# An antibody Fv against a YgiT-type zinc finger protein

A tryptophan, set in a loop beside a helix, is the most distinctive residue of this site on the YgiT-type zinc finger protein of a Candidatus Woesearchaeota archaeon. The binder was an antibody Fv, with its heavy chain (HC) and light chain (LC) each numbered sequentially. All structures and outcomes were computed, and experiments might show different effects.

Target sequence: MIKCYECGKGNLLKKQAEYRQYDILIGKFPAEVCSKCGEVFFSSESVDKIEEKLKKKNLWGLGSQTTIGTSGNSLDIKLGKKLVEFFDLQKGQRVIIEPKSSNRFEVEIVK

Starting Fv: VH: EVQLQESGTELVKPGASVKISCKASGYTFTYDATHWVKQRPEQGLEWIGYINRGFGLLKYNEKFKVKATLTADQSSSTAYMQLNSLTSEDSAVYFCKRTLNPDNPIGYWGQGTTLTVSS VL: DIELTQSPSSLSASLGGKVTITCKASQDIYKYLGWYQHKPGKGPRLLIHYASELQPGIPSRFRGSGSGRDYSFSISNLEGGDIATYYCLQDYKSQTFGGGTKLEIK

Folding the sequences together gives this model.
């Protein structure tokens, strides 16, 4: 038995573990789970299957880079097509914008 | 501005081990992934693997799964790659690339760590 | 493993000219292919993502196209700053780099 890589105290137990991305259950996959701290470590074979399922579900590569643009006298940010599809965004939907730091803000979609 | 600082140039003897670090600053990474890439001048680039400790993901290129061990310390925003049983074939420049998620092709690259294995 | 055959391994071209680099995968990679520029002493720089998506700040004279197994990358109106080694990268299954193309400009 290998000791946990995170806490160093528990044993790594072979179990099926859930993998979720964006709060979507992707599946359960073989993993090693620490008996004490509960950390989960997926095998390379499991990671291959996770990635394959993410691609089949169109959840791969949702991040993007863009630049601040302009629309008339206002600044804008163009949303990528994958993001629009993921959140099912529609023209006219309301959002709440909240600054989080000097260089970050969050956008919450009001459903 | 996000910056990655890799550990400095290493000169090591055959048979030894080395641990290369990749520390992120200017950004707090909760669920970032770190990829490692090997460059030899005449051989181009080879992907070694990635680690994402936030999601429990660790993946190796089959060629490197015995040679390399990837770890990360999320509290210090530092990823590590240990190379074992060094030979002259391990002399290379090693890059880290950090991304918000393993699936995100957009990320930050380190400047590279030059490893020289000499007798 | 998915192999990428990148051609040519080297190119020499004139300022203002155009070059084309190809990358052929051993199996369908469904446009999960990027193009990187690599200059000595720096980390690789992503130019094109998902076969054809130009990254912010990259001039439109850089173009990518392709699907399935066959992908191409071109640079028009070559400038001295384009001297570099260019790599394709697939990330459909693991990651594989092409062999690289050294570009020299006369």
């Amino acid at each position: 038995m290998i000791k946990c890589y995170e806490c160093g105290k528990g044993n790594l137990l072979k179990k099926q573990a859930e993998y979720r991305q964006y709060d979507i259950l992707i599946g359960k996959f073989p993993a090693e789970v620490c008996s004490k701290c509960g950390e989960v470590f997926f095998s390379s074979e499991s990671v291959d299957k996770i990635e394959e399922k993410l691609k089949k579900k169109n959840l791969w590569g949702l991040g993007s880079q863009t630049t601040i643009g302009t629309s008339g006298n206002s600044l804008d940010i163009k949303l990528g097509k994958k993001l629009v599809e993921f959140f099912d965004l529609q023209k006219g939907q309301r959002v709440i914008i909240e600054p989080k730091s000097s260089n970050r803000f969050e956008v919450e979609i009001v459903k | 501005e996000v910056q990655l600082q890799e550990s400095g140039t290493e000169l090591v003897k055959p048979g030894a081990s080395v641990k290369i670090s990749c520390k992120a600053s200017g950004y707090t990474f909760t669920y970032d992934a770190t990829h490692w890439v090997k460059q030899r001048p005449e051989q181009g680039l080879e992907w070694i693997g990635y680690i994402n400790r936030g999601f429990g993901l660790l993946k190796y290129n089959e060629k490197f799964k015995v040679k390399a061990t990837l770890t990360a310390d999320q509290s210090s925003s530092t990823a590590y790659m240990q190379l074992n049983s060094l030979t002259s074939e391990d002399s290379a420049v090693y890059f880290c690339k950090r991304t918000l998620n393993p699936d995100n092709p957009i990320g930050y690259w380190g400047q590279g760590t030059t490893l020289t294995v000499s007798s | 493993d998915i192999e990428l055959t990148q051609s040519p391994s080297s190119l020499s071209a004139s300022l203002g000219g155009k070059v084309t680099i190809t990358c052929k995968a051993s199996q369908d990679i469904y446009k999960y292919l990027g193009w990187y520029q690599h200059k000595p002493g720096k980390g690789p720089r992503l130019l094109i993502h998902y076969a054809s998506e130009l990254q912010p700040g990259i001039p439109s004279r850089f173009r990518g196209s392709g699907s399935g197994r066959d992908y191409s990358f071109s640079i028009s109106n070559l400038e001295g700053g384009d001297i570099a080694t260019y790599y394709c990268l697939q990330d459909y299954k693991s990651q594989t780099f092409g062999g690289g193309t050294k570009l020299e400009i006369k």

Initially, the target's tryptophan, W60, packed against HC D103 and LC Y32. The second heavy-chain loop, CDR-H2, covered target Y19, F42 and V47, and within it HC K59 formed salt bridges with D48 and E51 of the target helix. Further along that helix, target K55 hydrogen-bonded to the backbone of LC D91 and Y92. Each variant was built on and compared with the baseline, the best design up to that point.

## CDR-H3 and CDR-L3

HC N104R was predicted to underperform the baseline and was dropped. The asparagine had only grazed target G63, whereas arginine packed on G61 and G63 and hydrogen-bonded to their backbone. HC I106 meanwhile lost its packing on target S64, so the long side chain may have made its contacts at a neighbor's expense.

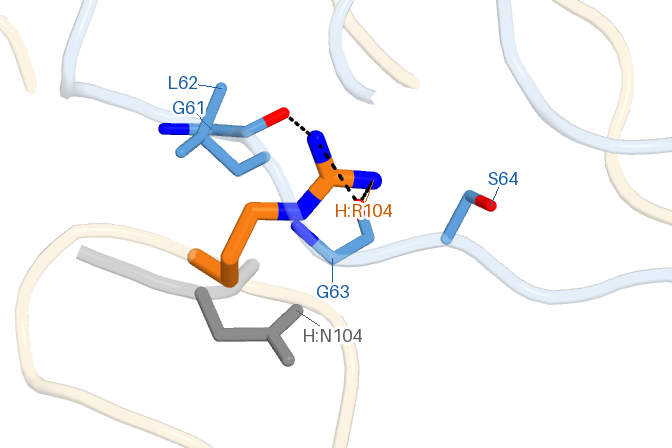
HC N104R beside target G61, L62, G63 and S64, with the old side chain gray, the new one orange and target residues blue. Each close-up shows one of several predicted models, with close polar atoms joined by dashes; the text counts only contacts that most of the models share.

LC Q95E gave predicted binding on par with the baseline and was not retained. Neither residue made steady contact with the target, so the added negative charge apparently had nothing to act on.

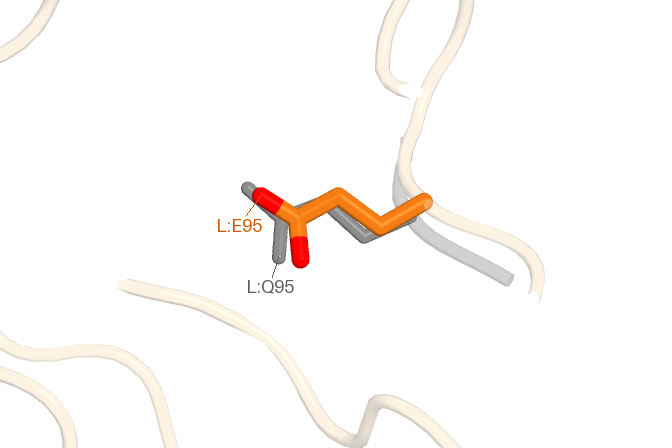
LC Q95E, with no target residue close enough to draw.

LC Y92H likely left complex formation unaffected, and tyrosine stayed. Histidine lost the packing on target K55 but preserved the backbone hydrogen bond to it, suggesting that the ring's packing contributed little.

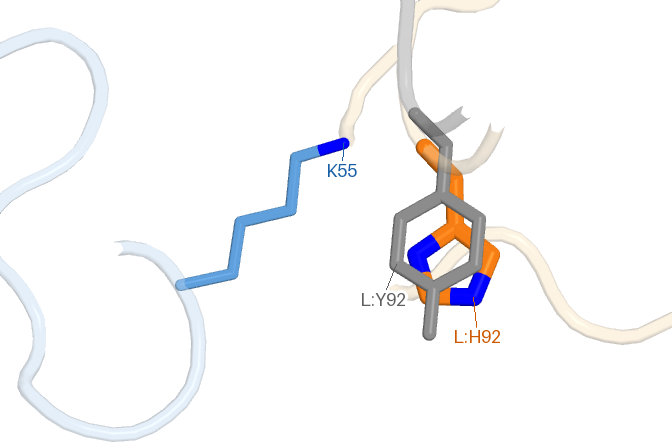
LC Y92H next to target K55.

## CDR-H2 and the light-chain loops

As for HC Y50L + G56Y + K59R, the Fv was predicted to bind far worse, and the set was discarded. HC Y50 and K59 had both packed on target V47 and engaged E51, while HC G56 had formed a backbone hydrogen bond with F42. Leucine lacks tyrosine's hydroxyl, but the variant could not be placed reliably on the target, and no single mutation could be blamed.

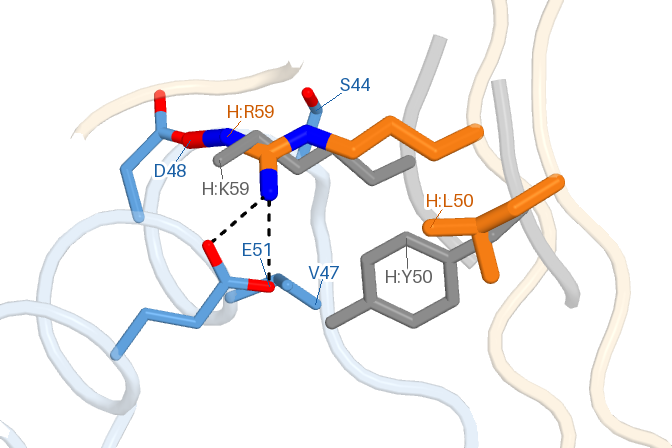
HC Y50L and K59R near target S44, V47, D48 and E51.

HC G56K + LC P56R + LC D91G outperformed the baseline in the predictions and replaced it. The backbone hydrogen bonds from HC G56 to target F42 and from LC D91 to K55 disappeared, as did the packing of LC P56 on Q65 and T66. In their place, the lysine merely brushed target E39 and F42, the arginine brushed T67, and the glycine had no steady partner.

The pose shifted, however. HC F55 exchanged packing on target Y19 for a backbone hydrogen bond to it, and settled against Q21 and Y22. HC L57 left target F42, and HC D103 lost its bond to the G61 backbone. The gain may have come from this reseating, although the mutations' shares were not separated here.

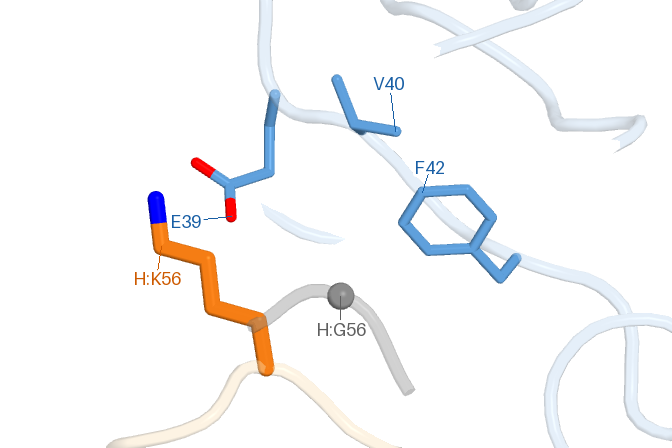
HC G56K beside target E39, V40 and F42.

## Around the tryptophan loop

HC P102G was predicted to bind more tightly and became the baseline. Proline had packed on target W60, which glycine scarcely reached. Less contact does not itself explain a gain; removing the rigid ring may have let CDR-H3 fit the target loop more comfortably.

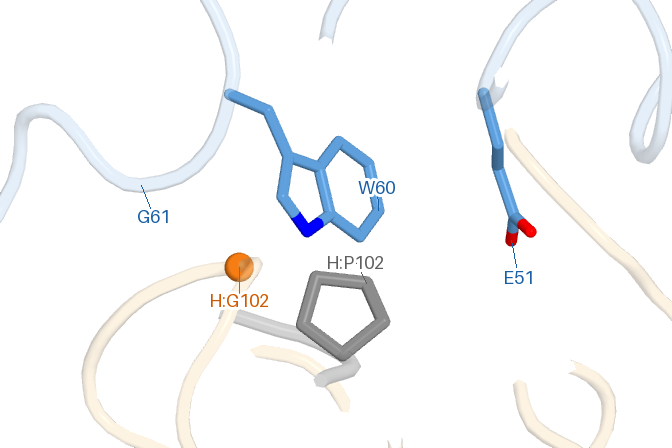
HC P102G near target E51, W60 and G61.

HC N104R, applied to this baseline, likely made no difference to complex formation and was not kept. Neither residue now held a steady target contact, which may be why the earlier penalty did not recur.

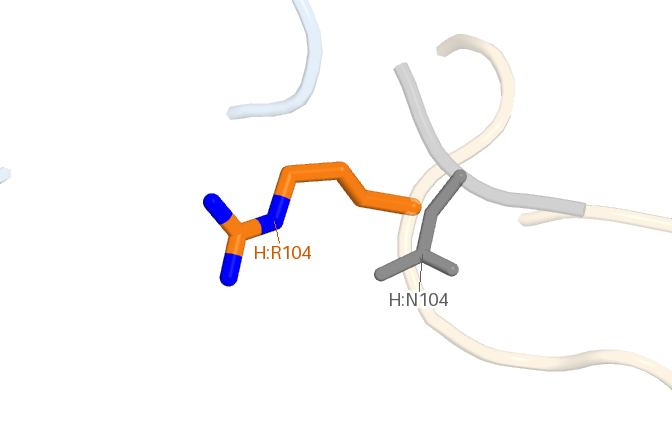
HC N104R, with no target residue within drawing range.

With HC D103Y, the Fv ended up with weaker predicted binding, so aspartate remained. Both side chains packed on target W60, and the contacts did not account for the loss. An aromatic ring beside the tryptophan was evidently no automatic advantage.

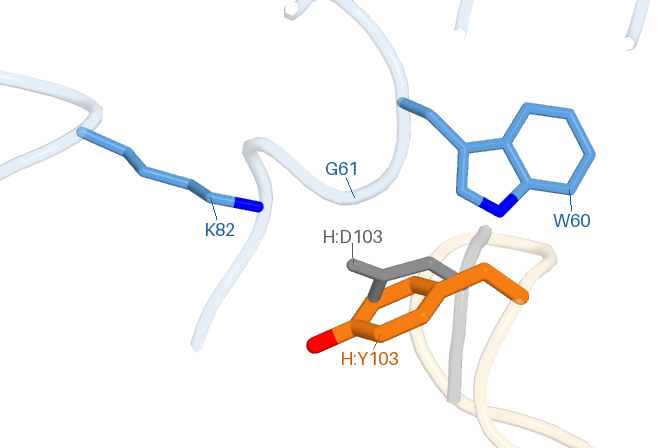
HC D103Y with target W60, G61 and K82.

## The edges of the interface

HC K56G, a return to the starting residue, underperformed the baseline in the model. Lysine had lightly touched target Y19, E39 and F42; glycine lightly touched V40 and F42, without recovering its original hydrogen bond. This isolated a benefit of the lysine, which was kept. Attraction to the acidic E39 was a possible cause, though no salt bridge appeared.

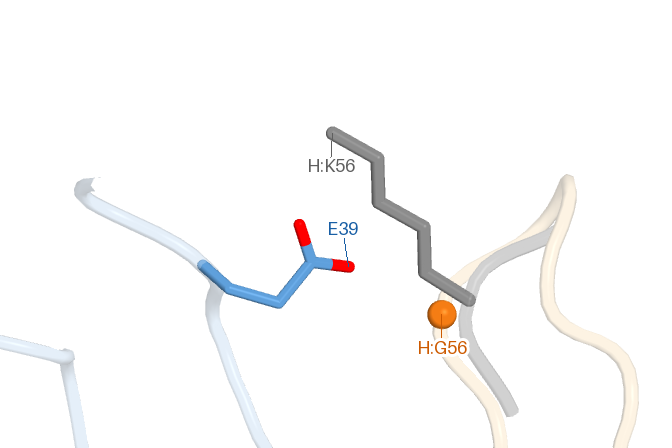
HC K56G near target E39.

LC G91S gave a likely tighter binder and was carried forward. Glycine had lacked a steady contact, and serine only skimmed target K55. The larger changes were in CDR-H3: HC N101 gained a hydrogen bond to target Y22, HC N104 one to the G63 backbone, and the backbone of HC P105 one to Q65, while HC D103 stopped packing on W60. The serine may therefore have acted indirectly, by steadying the neighboring heavy-chain loop.

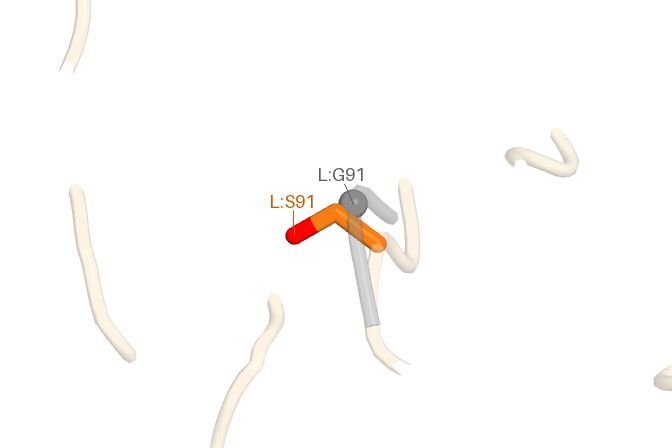
LC G91S, with no target residue near enough to be shown.

## The heavy-chain face of the interface

HC G102L likely disfavored complex formation and was set aside. Leucine packed on target W60, where glycine had made only glancing contact, and HC D103 returned to that ring. Other contacts formed too, but HC P105 lost its bond to target Q65 and HC K59 its packing on S44. As with proline, a side chain here seemed to compromise the wider fit.

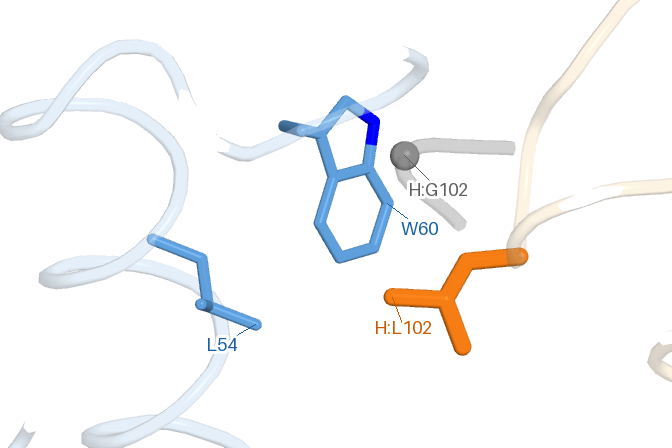
HC G102L near target L54 and W60, with the old binder laid onto the new pose.

As for HC L57N, predicted binding was far worse, and leucine was retained. It had packed among target Y19, V47 and I50, a largely nonpolar patch. Asparagine still met V47 and hydrogen-bonded to Y19, but no longer reached I50. HC F55 also lost its hold on target Y19 and Y22, and HC P105 its bond to Q65. A polar amide, which is costly to strip of water, was probably a poor substitute for leucine's hydrophobic packing.

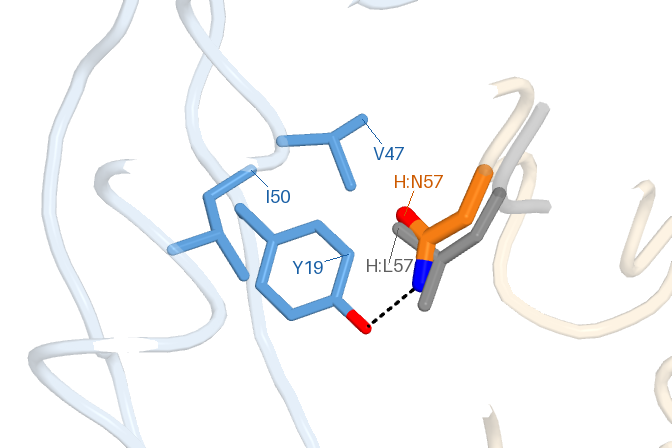
HC L57N among target Y19, V47 and I50.

HC F29Y + Y50W + K59I fell far short of the baseline in the predictions and was rejected. HC residue 29 barely reached target R104 in either form. Tryptophan and isoleucine both packed on target V47, but the hydrogen bond from HC Y50 to E51 and the salt bridges from HC K59 to D48 and E51 were gone. HC F55 also lost its bond to target Y19. Leaving the acidic helix face without polar partners was a plausible cause, although no mutation was tested alone.

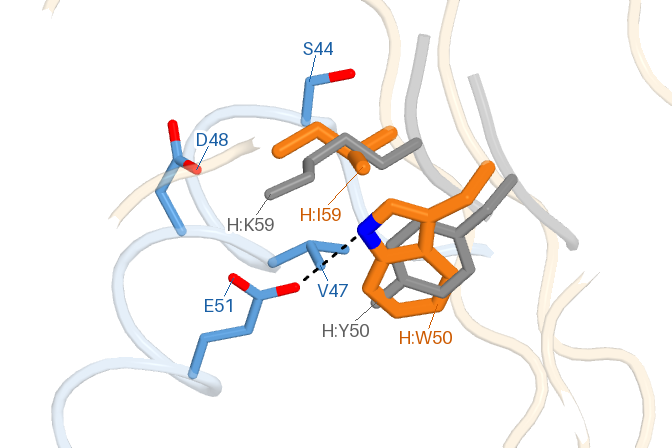
HC Y50W and K59I facing target S44, V47, D48 and E51.

HC F55N produced a likely looser binder and was not adopted. Phenylalanine had packed on target Q21 and Y22 while its backbone bonded to Y19. Asparagine hydrogen-bonded to and packed on Y19 but abandoned the other residues, suggesting that the broad ring mattered more than a polar side chain.

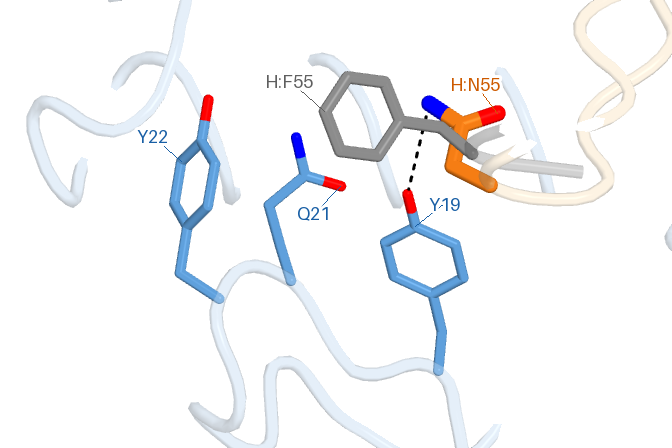
HC F55N beside target Y19, Q21 and Y22.

## CDR-H3 and its light-chain neighbors

LC S94A was predicted to leave complex formation about unchanged, and serine stayed. Its faint contact with target D48 vanished, while HC N101 gained packing on W60, and LC Y32 and S91 gained contacts with K55. The hydroxyl appeared dispensable.

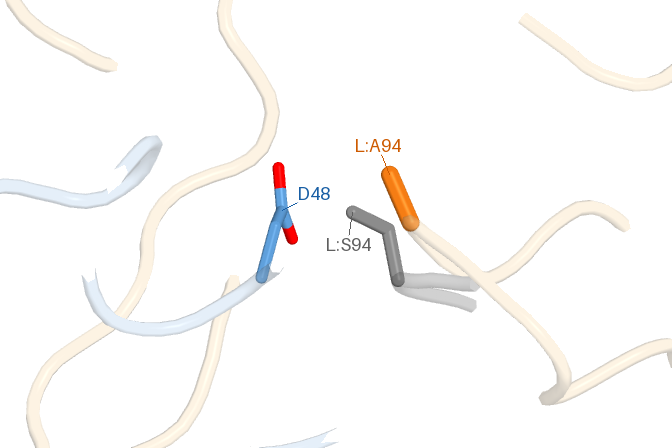
LC S94A near target D48.

With HC L100I + HC G102W + LC Y32N, the Fv ended up binding far worse in the model, and the baseline stood. Isoleucine kept leucine's packing on target G63 but traded S64 for Q65. The new tryptophan packed on target L54 and W60, while the light-chain asparagine lost tyrosine's contact with W60. The hydrogen bonds from HC N101 to target Y22 and from HC P105 to Q65 also disappeared. This echoed the cost of leucine at HC 102, but the loss of LC Y32 could equally have contributed.

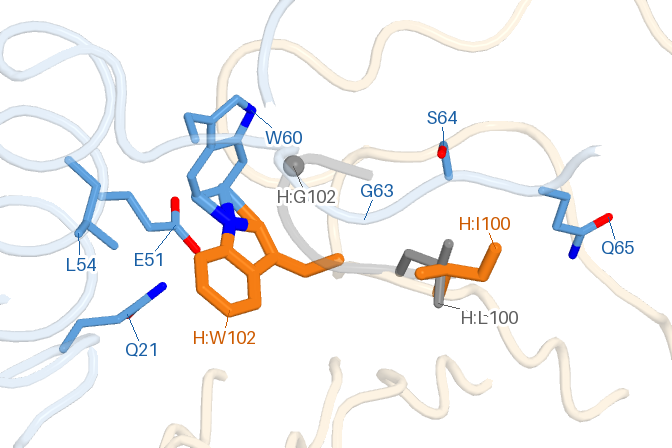
HC L100I and G102W with target Q21, E51, L54, W60, G63, S64 and Q65.

HC F29Y + D103M + I106S was predicted to underperform the baseline and was not kept. Methionine packed on target W60, which aspartate had only grazed, while the other mutations gave up faint contacts with R104 and Q65. HC L100 and Y108 picked up target Q65, but the backbone hydrogen bonds from HC P105 to Q65 and from HC T28 to R104 were lost. Those losses may have outweighed the new contacts, though they could not be assigned to one mutation.

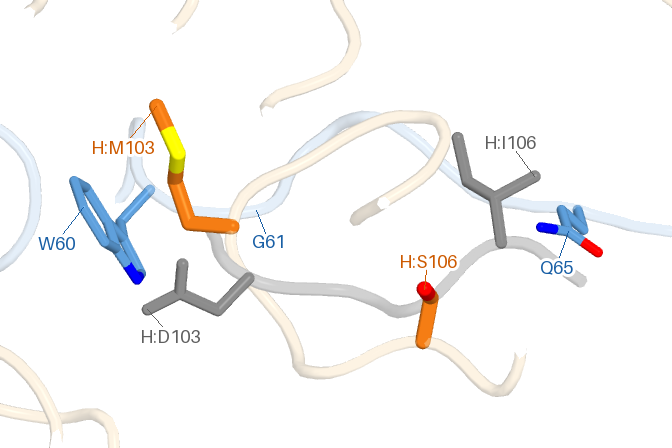
HC D103M and I106S near target W60, G61 and Q65.

## What the target asks of a binder

The best design overall carried HC G56K + HC P102G + LC P56R + LC D91S, the last reached by way of glycine. Its predicted binding was far better than that of the starting Fv, and its interface was modelled with confidence.

Final Fv: VH: EVQLQESGTELVKPGASVKISCKASGYTFTYDATHWVKQRPEQGLEWIGYINRGFKLLKYNEKFKVKATLTADQSSSTAYMQLNSLTSEDSAVYFCKRTLNGDNPIGYWGQGTTLTVSS VL: DIELTQSPSSLSASLGGKVTITCKASQDIYKYLGWYQHKPGKGPRLLIHYASELQRGIPSRFRGSGSGRDYSFSISNLEGGDIATYYCLQSYKSQTFGGGTKLEIK

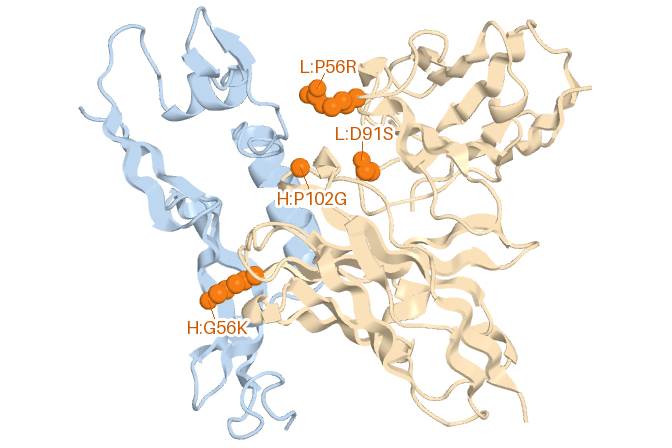
The final complex, with the target pale blue, the binder pale orange and side chains that differ from the start as orange spheres.

The predictions favored a CDR-H2 matched to two kinds of surface. On the nonpolar side, they preferred leucine at HC 57 against target Y19, V47 and I50, and an aromatic ring at HC 55 against Q21 and Y22. On the acidic helix face, HC Y50 donated a hydrogen bond to E51 and HC K59 paired with D48 and E51, although these two were only ever changed together. Lysine was also preferred to glycine at HC 56.

Along the tryptophan loop, the predictions favored glycine at HC 102, supported by serine at LC 91. In that arrangement, HC N101 and N104 hydrogen-bonded to the target backbone at L59, G61 and G63, the backbone of HC P105 bonded to Q65, and LC Y32 supplied the packing on W60. LC 92, 94 and 95 tolerated the substitutions tried, without benefit.

The changes to avoid, according to the predictions, were a small polar residue at HC 55 or 57, the joint removal of the polar partners of target D48 and E51, and added bulk at HC 102 or 103. Every variant that enlarged either of those CDR-H3 residues packed it against W60 and was predicted to bind worse.